The surface this binder covers is mostly helical, with neighbouring loops and short stretches of strand, and it mixes exposed hydrophobic side chains with charged ones. It belongs to a DUF4440 domain-containing protein from Hyphomicrobiales, and the binder is an antibody Fv.

Target sequence: MSLNKPDIDMFFALETSLHRPEIRASREVVSDLIADEFIEFGKFGRVYNKQITVEALAGETAQASASLPYVSDFSVRPLSDRVVLVTYKSIRTSADCQNNDETLRSSIWKLMAGRWQMIFHQGTPVPNQ

Starting binder: VH: EVQLVESGGGLVQPGGSLRLSCAASGFDINYFWMSWVRQAPGKGLEWVATIVPRSSKAYYLDSVKGRFTISRDSSKNTLYLQMNSLRAEDTAVYYCAPLGVIYVDYWGQGTLVTVSS VL: DIQMTQSPSSLSASVGDRVTITCKASQNIDYRLAWYQQKPGKAPKTLIYLATNLLTGVPSRFSGSGSGTDFTLTISSLQPEDFATYFCLQDYSFPWTFGQGTKVEIK

The two are predicted to dock like this:
């Protein structure tokens, strides 16, 4: 698989759409973006599957999702014709602007039945400095 | 190569209807926050509507709610804006572009809508 | 609704000048601001996303700064092709809103 700029832009769109409250609040859209086999290793050692993720996102308060993360170092690497590794850093500033939460993130997207779905996500917290 | 081509503009009387089309090539619009932006002659840019990726959920400028409908046909990779009950203040060049979450430089050339008696 | 106020509405400058355009949001929008350039009769062109990041191919004389409510677009050394109108856009919450624009004219 050879990636051009529109392909990279598409994976940026897919990944960052899940950060938006309008997407997170929709069980139907989140279920379309997340594969049935989805597993997440959260940054605090929790394990999530598709069902847990869909319900957790739909149950978020407006305040919990109001501060969108800043994304940097976004990278897309094809692993095969139908599988892509996405890596990036996410930065979320605390409500009082005193602390930045930095997390290194990875996702695996797989092309299934004509659409890309996330099959894996992992967050690795960056220690405070 | 990425292209966005708007069409369907024209002259219409107040109260009339038009359907704008935006044919996209080089990328799949279904993954993007496809939007309509308008610019009245000599004026600034005004956001009109956005459709949510992989969903029929849409958001609208207050002055067009109930009159305009944004939609897409994924099989044709085409975005639409159905404009009903047109008013003189809807006169503008209409652009389609992915905005918001996607920070890319994909813009069409625009299509002119003129609403006058 | 979030209002975006640009300053100045217009300015006159010479080639080589440092130009600063500000955009002020009526409430906190974190980093969710983009800058666009538009020349007469042309479609807008995306310059900057997430307040500070240049799109590929945008000249390095352009820079963006700010977060929260106060944002700045800077052109470090104005070139003849930079005479245009500049717009900011917030995409923090719907309805998404543009600033009213800043016209940069030749002096």
């Amino acid at each position: 698989m050879s990636l051009n700029k529109p392909d990279i832009d598409m994976f940026f769109a897919l990944e960052t759409s899940l950060h938006r409250p309008e997407i997170r609040a929709s069980r139907e859209v989140v279920s379309d973006l997340i594969a049935d086999e989805f597993i997440e290793f959260g940054k605090f050692g929790r394990v999530y599957n598709k069902q847990i993720t869909v319900e957790a996102l739909a149950g978020e308060t407006a305040q919990a999702s109001a501060s969108l993360p800043y994304v940097s170092d976004f990278s897309v690497r094809p692993l095969s014709d139908r599988v892509v590794l996405v890596t990036y850093k996410s930065i979320r500033t605390s409500a009082d602007c005193q602390n930045n939460d930095e997390t290194l993130r990875s996702s695996i997207w797989k092309l299934m039945a004509g659409r890309w779905q996330m099959i894996f996500h992992q967050g690795t917290p960056v220690p405070n400095q | 190569e990425v292209q966005l081509v708007e069409s369907g503009g024209g002259l219409v009387q107040p109260g009339g209807s038009l359907r704008l089309s935006c044919a996209a090539s080089g990328f799949d619009i279904n993954y993007f926050w496809m939007s309509w932006v308008r610019q009245a002659p000599g004026k600034g840019l005004e956001w009109v509507a956005t459709i949510v990726p992989r969903s029929s959920k849409a958001y609208y400028l207050d002055s067009v709610k109930g009159r305009f409908t944004i939609s897409r046909d994924s099989s044709k990779n085409t975005l639409y804006l159905q404009m009903n009950s047109l008013r003189a203040e809807d006169t503008a060049v209409y652009y389609c572009a992915p905005l918001g979450v996607i920070y890319v430089d994909y813009w069409g050339q625009g299509t002119l809508v003129t609403v006058s008696s | 609704d979030i209002q975006m106020t640009q300053s100045p509405s217009s300015l006159s400058a010479s080639v080589g000048d440092r130009v600063t355009i500000t955009c002020k949001a009526s409430q906190n929008i974190d980093y969710r601001l983009a800058w666009y350039q538009q020349k007469p009769g042309k479609a807008p062109k995306t310059l900057i996303y997430l307040a500070t990041n240049l799109l590929t191919g945008v000249p390095s004389r352009f820079s963006g700064s700010g977060s929260g409510t106060d944002f700045t677009l800077t052109i470090s050394s104005l070139q003849p092709e930079d005479f245009a109108t500049y717009f900011c856009l917030q995409d923090y919450s719907f309805p998404w809103t543009f600033g009213q624009g800043t016209k940069v004219e030749i002096k």

Every structure and every change in binding here is computed by a model, and none is measured. Numbering is sequential along each chain. Binder residues are labelled heavy or light, and unlabelled residues are the target's. Each step makes one swap in the incumbent, the best design so far.

The first step swaps V to I at position 52 of heavy CDR-H2, where the valine rests against target I23. With this swap, the predicted affinity of the binder for the target rises, and the variant becomes the incumbent. The isoleucine still meets I23, while heavy W33 adds packing against S17 and the backbone of light Y92 gains a hydrogen bond to R20. The extra methylene probably improves the local fit and settles nearby loops.

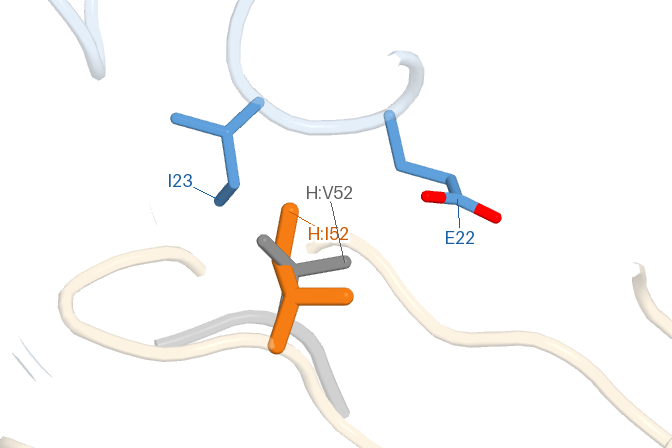
Heavy V to I at position 52 beside target E22 and I23, with the old side chain gray, the new one orange and the target's residues blue. The close-ups each come from a single predicted structure, whose polar contacts are dashed; the text follows the consensus of the predictions, so the two can differ.

Next comes Y to M at position 103 of heavy CDR-H3. The tyrosine lay against F12 in the starting design but has no stable contact in the incumbent. Under this swap, predicted affinity goes up, and the methionine is carried forward. It packs against F12, and its backbone hydrogen bonds to K5. Light T52 gains a hydrogen bond to Y70, though heavy V101 leaves R20 and heavy I102 leaves A13. A flexible hydrophobic chain may fit against F12 more easily than a rigid ring.

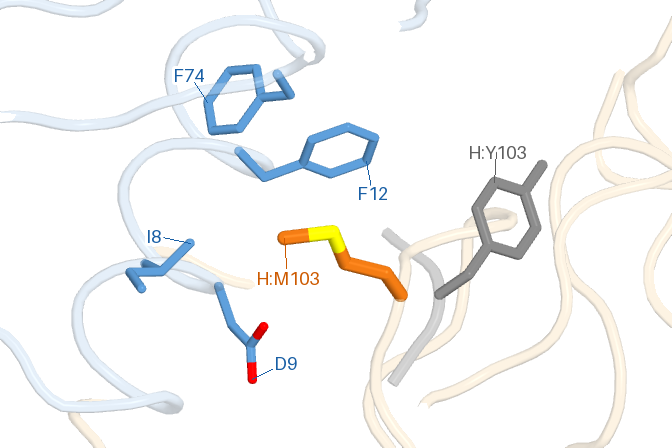
Heavy Y to M at position 103, with target I8, D9, F12 and F74.

In heavy CDR-H2, the next swap is R to A at position 54. The arginine forms a salt bridge with D32, hydrogen bonds to the W116 backbone and lies against D32, L33 and R115, despite sharing the charge of R115. By the model's reckoning, the alanine variant is a weaker binder than the incumbent. Alanine only grazes V29 and D32, so the loss of both reach and charge is the likely cost.

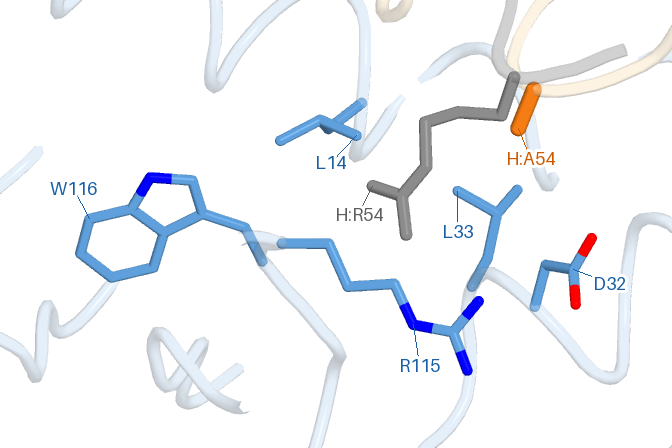
Heavy R to A at position 54, with target L14, D32, L33, R115 and W116.

The following step is Y to F at position 106 of heavy CDR-H3, where the tyrosine hydrogen bonds to D9. With phenylalanine, predicted affinity falls. The ring remains but hardly reaches D9. Since only the hydroxyl is removed, its bond to the carboxylate appears to be what matters.

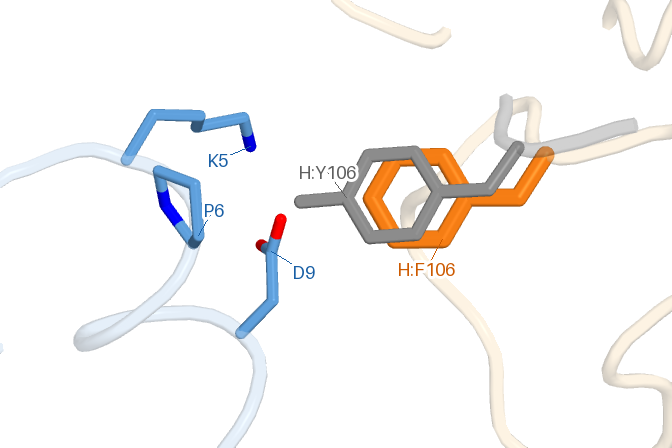
Heavy Y to F at position 106, with target K5, P6 and D9.

In light CDR-L1, the swap is Y to R at position 31, whose ring lies against target Y70. Under this change, modelled affinity goes down. Arginine also packs against Y70, and heavy I52 picks up E22, but light T52 loses its hydrogen bond to Y70. An aromatic partner may hold that ring in place better than a mobile, charged one.

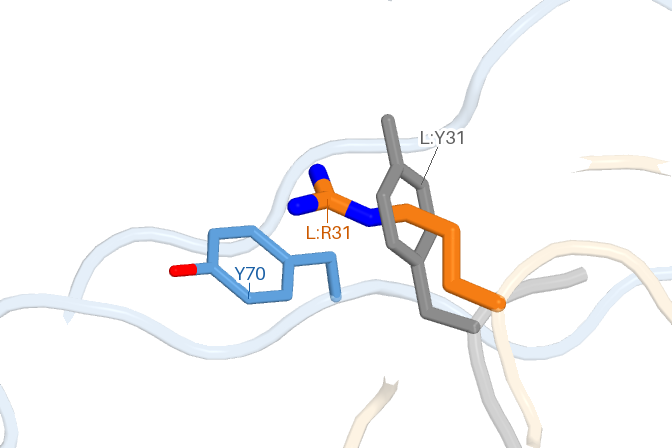
Light Y to R at position 31, with target Y70.

Light CDR-L3 then takes Y to L at position 92. The tyrosine packs against L68 and hydrogen bonds to R20 through its backbone. The model rates the leucine variant about as good a binder as the incumbent, which stays. Leucine keeps both interactions, although light D30 loses its bond to the L68 backbone. Either hydrophobic side chain seems adequate here.

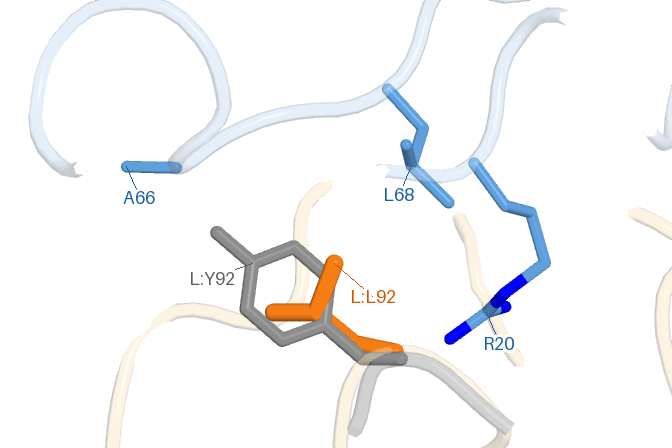
Light Y to L at position 92, with target R20, A66 and L68.

Heavy CDR-H3 receives Y to G at position 106, replacing the tyrosine bonded to D9. With glycine, computed affinity falls. The position has no lasting contact, and heavy V2 comes away from P6, while heavy M103 adds packing against D9. The missing hydrogen bond is again a likely cause, and the ring may also support the nearby framework.

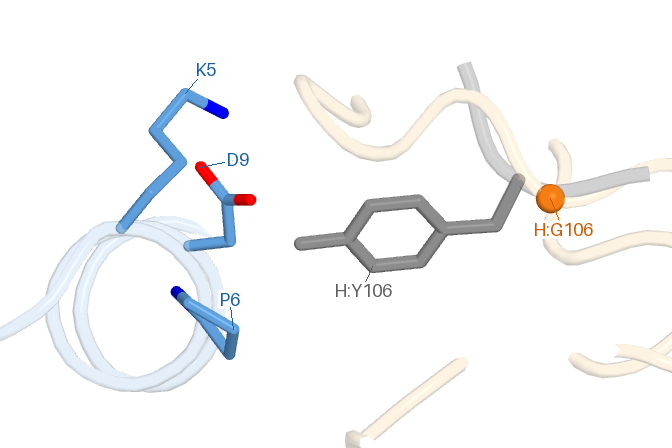
Heavy Y to G at position 106, with target K5, P6 and D9.

In the same loop comes I to R at position 102 of the heavy chain, where isoleucine only brushes F12. Under this swap, predicted affinity drops sharply. The model cannot place the variant on the target with confidence, so contacts offer no explanation. A long, charged side chain may be hard to accommodate between hydrophobic F12 and positive R20.

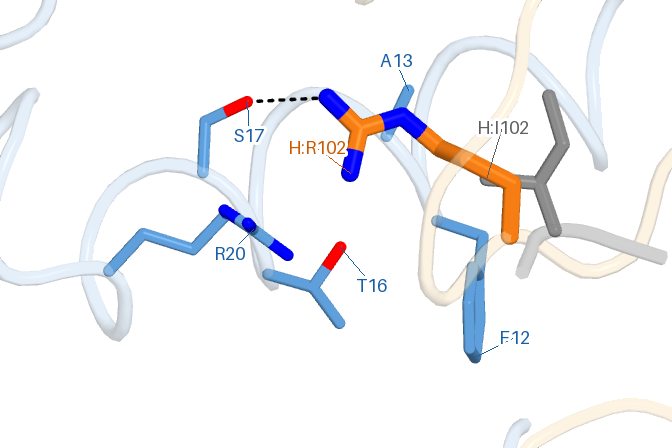
Heavy I to R at position 102, with target F12, A13, T16, S17 and R20.

The next step is W to S at position 33 of heavy CDR-H1. The tryptophan hydrogen bonds to S17 and lies across S17, R20 and I23. By the model's reckoning, the serine variant is a far weaker binder than the incumbent. No reliable binding arrangement emerges, plausibly because so small a residue leaves the space under the indole empty.

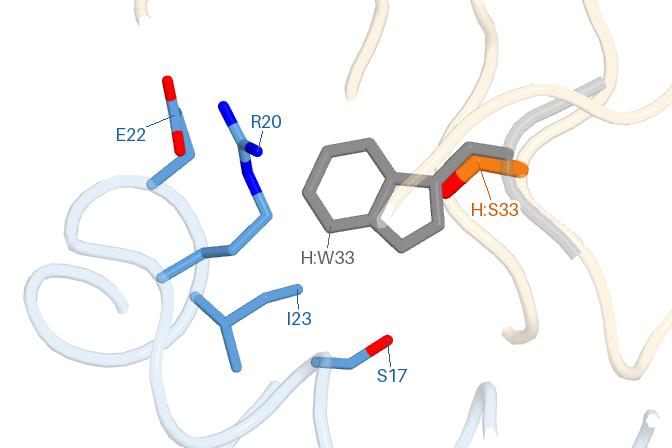
Heavy W to S at position 33, with the variant laid onto the earlier design's pose beside target S17, R20, E22 and I23.

That tryptophan, with its hold on S17, R20 and I23, is also the subject of W to M at position 33 of the heavy chain. With methionine, predicted affinity falls, though less steeply than with serine. Only the packing against R20 survives, while heavy I52 gains contact with I23 and V29. Hydrophobic bulk seems to recover part of the indole's role, without its breadth or its hydrogen bond.

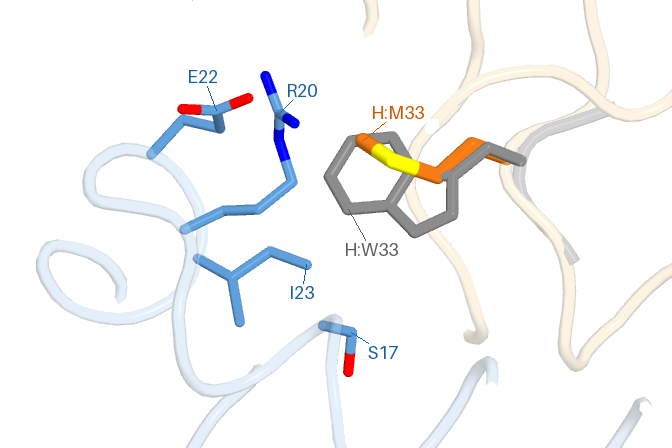
Heavy W to M at position 33, with target S17, R20, E22 and I23.

Another step tries Y to M at position 106 of the heavy chain, in place of the hydrogen bond partner of D9. Under this swap, expected affinity goes down. Methionine finds no stable contact, which suggests that hydrophobic length cannot replace a donor facing the aspartate.

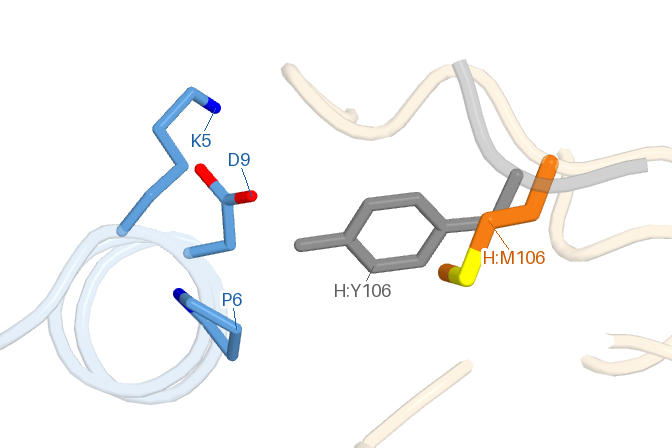
Heavy Y to M at position 106, with target K5, P6 and D9.

Heavy CDR-H2 then takes R to Y at position 54, where arginine pairs with D32 and contacts L33, R115 and the W116 backbone. The model judges the tyrosine variant a weaker binder than the incumbent. Tyrosine keeps the packing and the hydrogen bond to W116 and also reaches L14, while heavy I102 regains A13. What it lacks, like alanine, is the salt bridge, so the charge pairing with D32 probably outweighs any repulsion from R115.

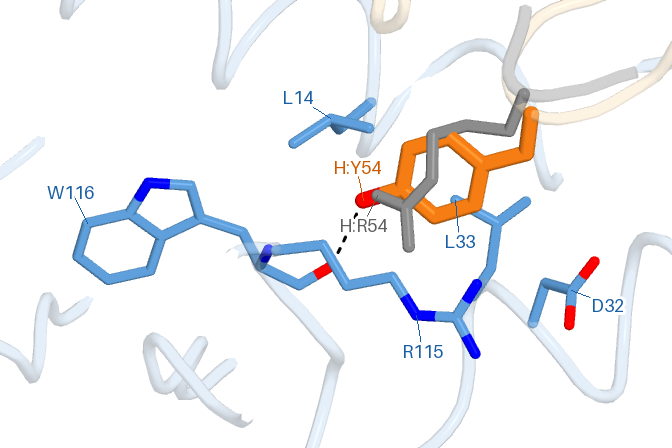
Heavy R to Y at position 54, with target L14, D32, L33, R115 and W116.

In heavy CDR-H1, the swap is F to K at position 32, whose ring covers D9, M10 and A13. With lysine, predicted affinity falls steeply. Lysine forms a salt bridge with D9 but gives up the ring's packing. The backbone bond of heavy M103 moves from K5 to D9, and heavy V104 gains contact with K5. An exposed ion pair is apparently poor compensation for uncovering this helix face.

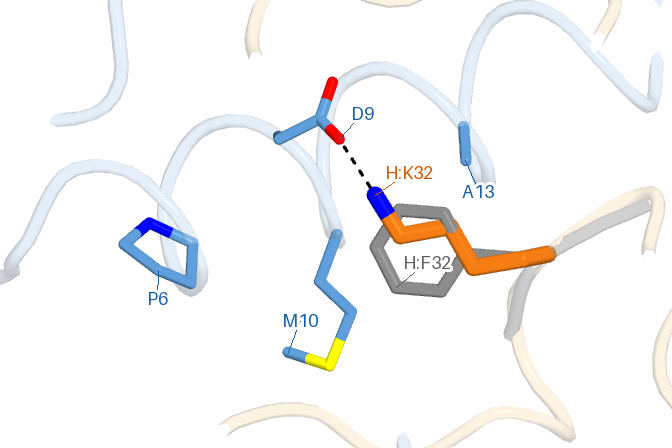
Heavy F to K at position 32, with target P6, D9, M10 and A13.

Next is Y to Q at position 106 of the heavy chain, where the tyrosine hydroxyl meets D9. Under glutamine, computed affinity goes down. Its amide could donate a hydrogen bond, yet it makes no consistent contact. Together with phenylalanine, glycine and methionine, this suggests that the site needs a donor held at tyrosine's distance and angle.

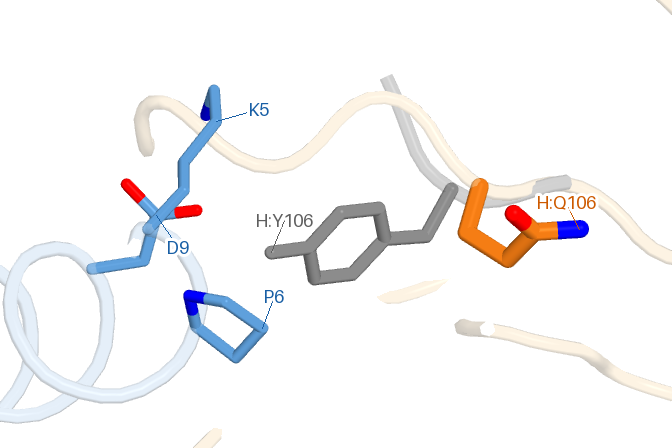
Heavy Y to Q at position 106, with target K5, P6 and D9.

Nearby in heavy CDR-H3 comes V to S at position 104, where valine presses against D9. By the model's reckoning, the serine variant is a stronger binder than the incumbent, and it takes over. Serine hydrogen bonds to D9, although heavy M103 loses its backbone bond to K5. A small hydroxyl likely suits the carboxylate better than valine's methyl groups do.

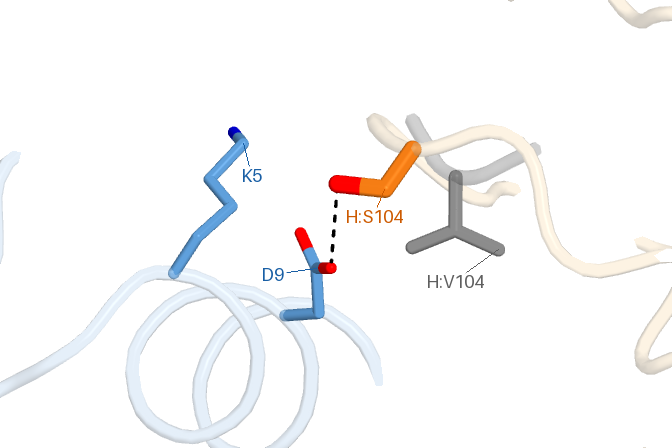
Heavy V to S at position 104, with target K5 and D9.

Light CDR-L3 takes S to A at position 93, a serine that only skims R20. With alanine, predicted affinity stays about where it was, and the incumbent is kept. Alanine is just as marginal to R20, so the hydroxyl seems to contribute little.

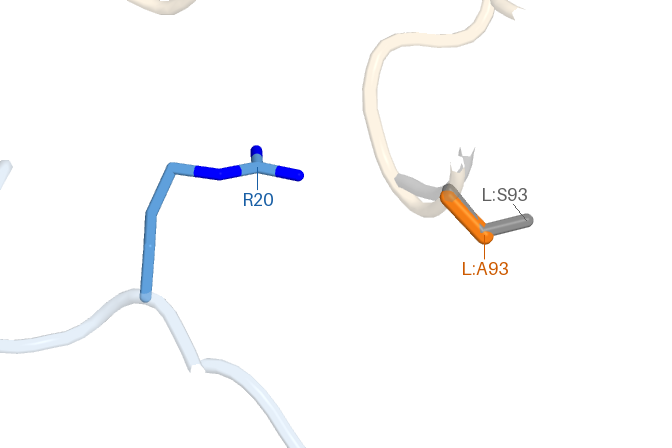
Light S to A at position 93, with target R20.

In light CDR-L2, the swap is T to A at position 56, where threonine is in faint contact with K5. Under this change, modelled affinity holds roughly steady, and the threonine stays. Alanine touches K5 just as lightly, as might be expected at the rim of an interface.

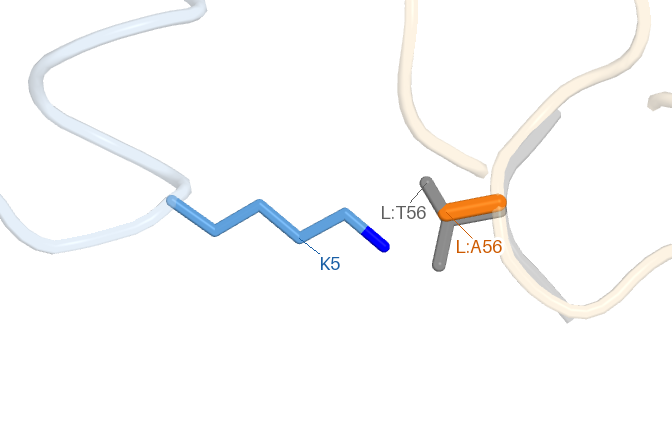
Light T to A at position 56, with target K5.

The best design overall carries three heavy swaps: V to I at position 52, Y to M at position 103 and V to S at position 104. It is predicted to bind far better than the starting design, and its modelled interface is confident.

Final binder: VH: EVQLVESGGGLVQPGGSLRLSCAASGFDINYFWMSWVRQAPGKGLEWVATIIPRSSKAYYLDSVKGRFTISRDSSKNTLYLQMNSLRAEDTAVYYCAPLGVIMSDYWGQGTLVTVSS VL: DIQMTQSPSSLSASVGDRVTITCKASQNIDYRLAWYQQKPGKAPKTLIYLATNLLTGVPSRFSGSGSGTDFTLTISSLQPEDFATYFCLQDYSFPWTFGQGTKVEIK

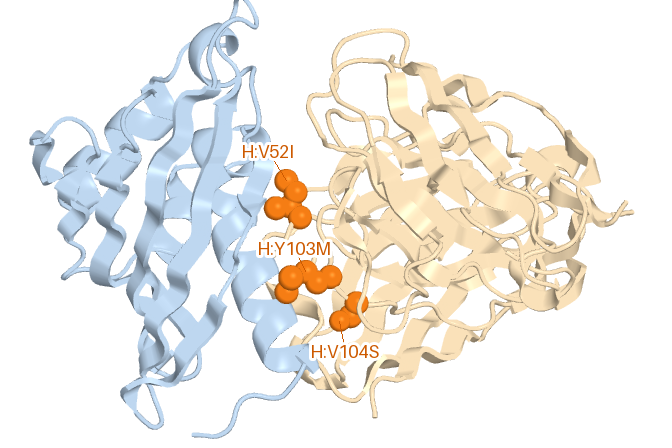
The whole final complex, with the target pale blue, the binder pale orange and the side chains that differ from the start as orange spheres.

On this target, the predictions favor aromatic cover for the helices and well-placed polar partners for the aspartates. Heavy F32 covers D9, M10 and A13, and heavy W33 spans S17, R20 and I23. Target D9 suits the hydroxyls of heavy S104 and heavy Y106, while D32 suits the positive charge of heavy R54. Methionine at heavy 103 serves F12, and light Y31 is preferred over arginine against Y70. Isoleucine is favored over valine at heavy 52, though it keeps no steady contact in the final complex, so its benefit may be indirect.

Light 92 tolerates leucine, and light 93 and light 56 tolerate alanine, without predicted gain. The predictions argue against shrinking heavy W33, removing the charge of heavy R54 or replacing heavy Y106, and strongly against lysine at heavy 32 or arginine at heavy 102, even where a new salt bridge is within reach.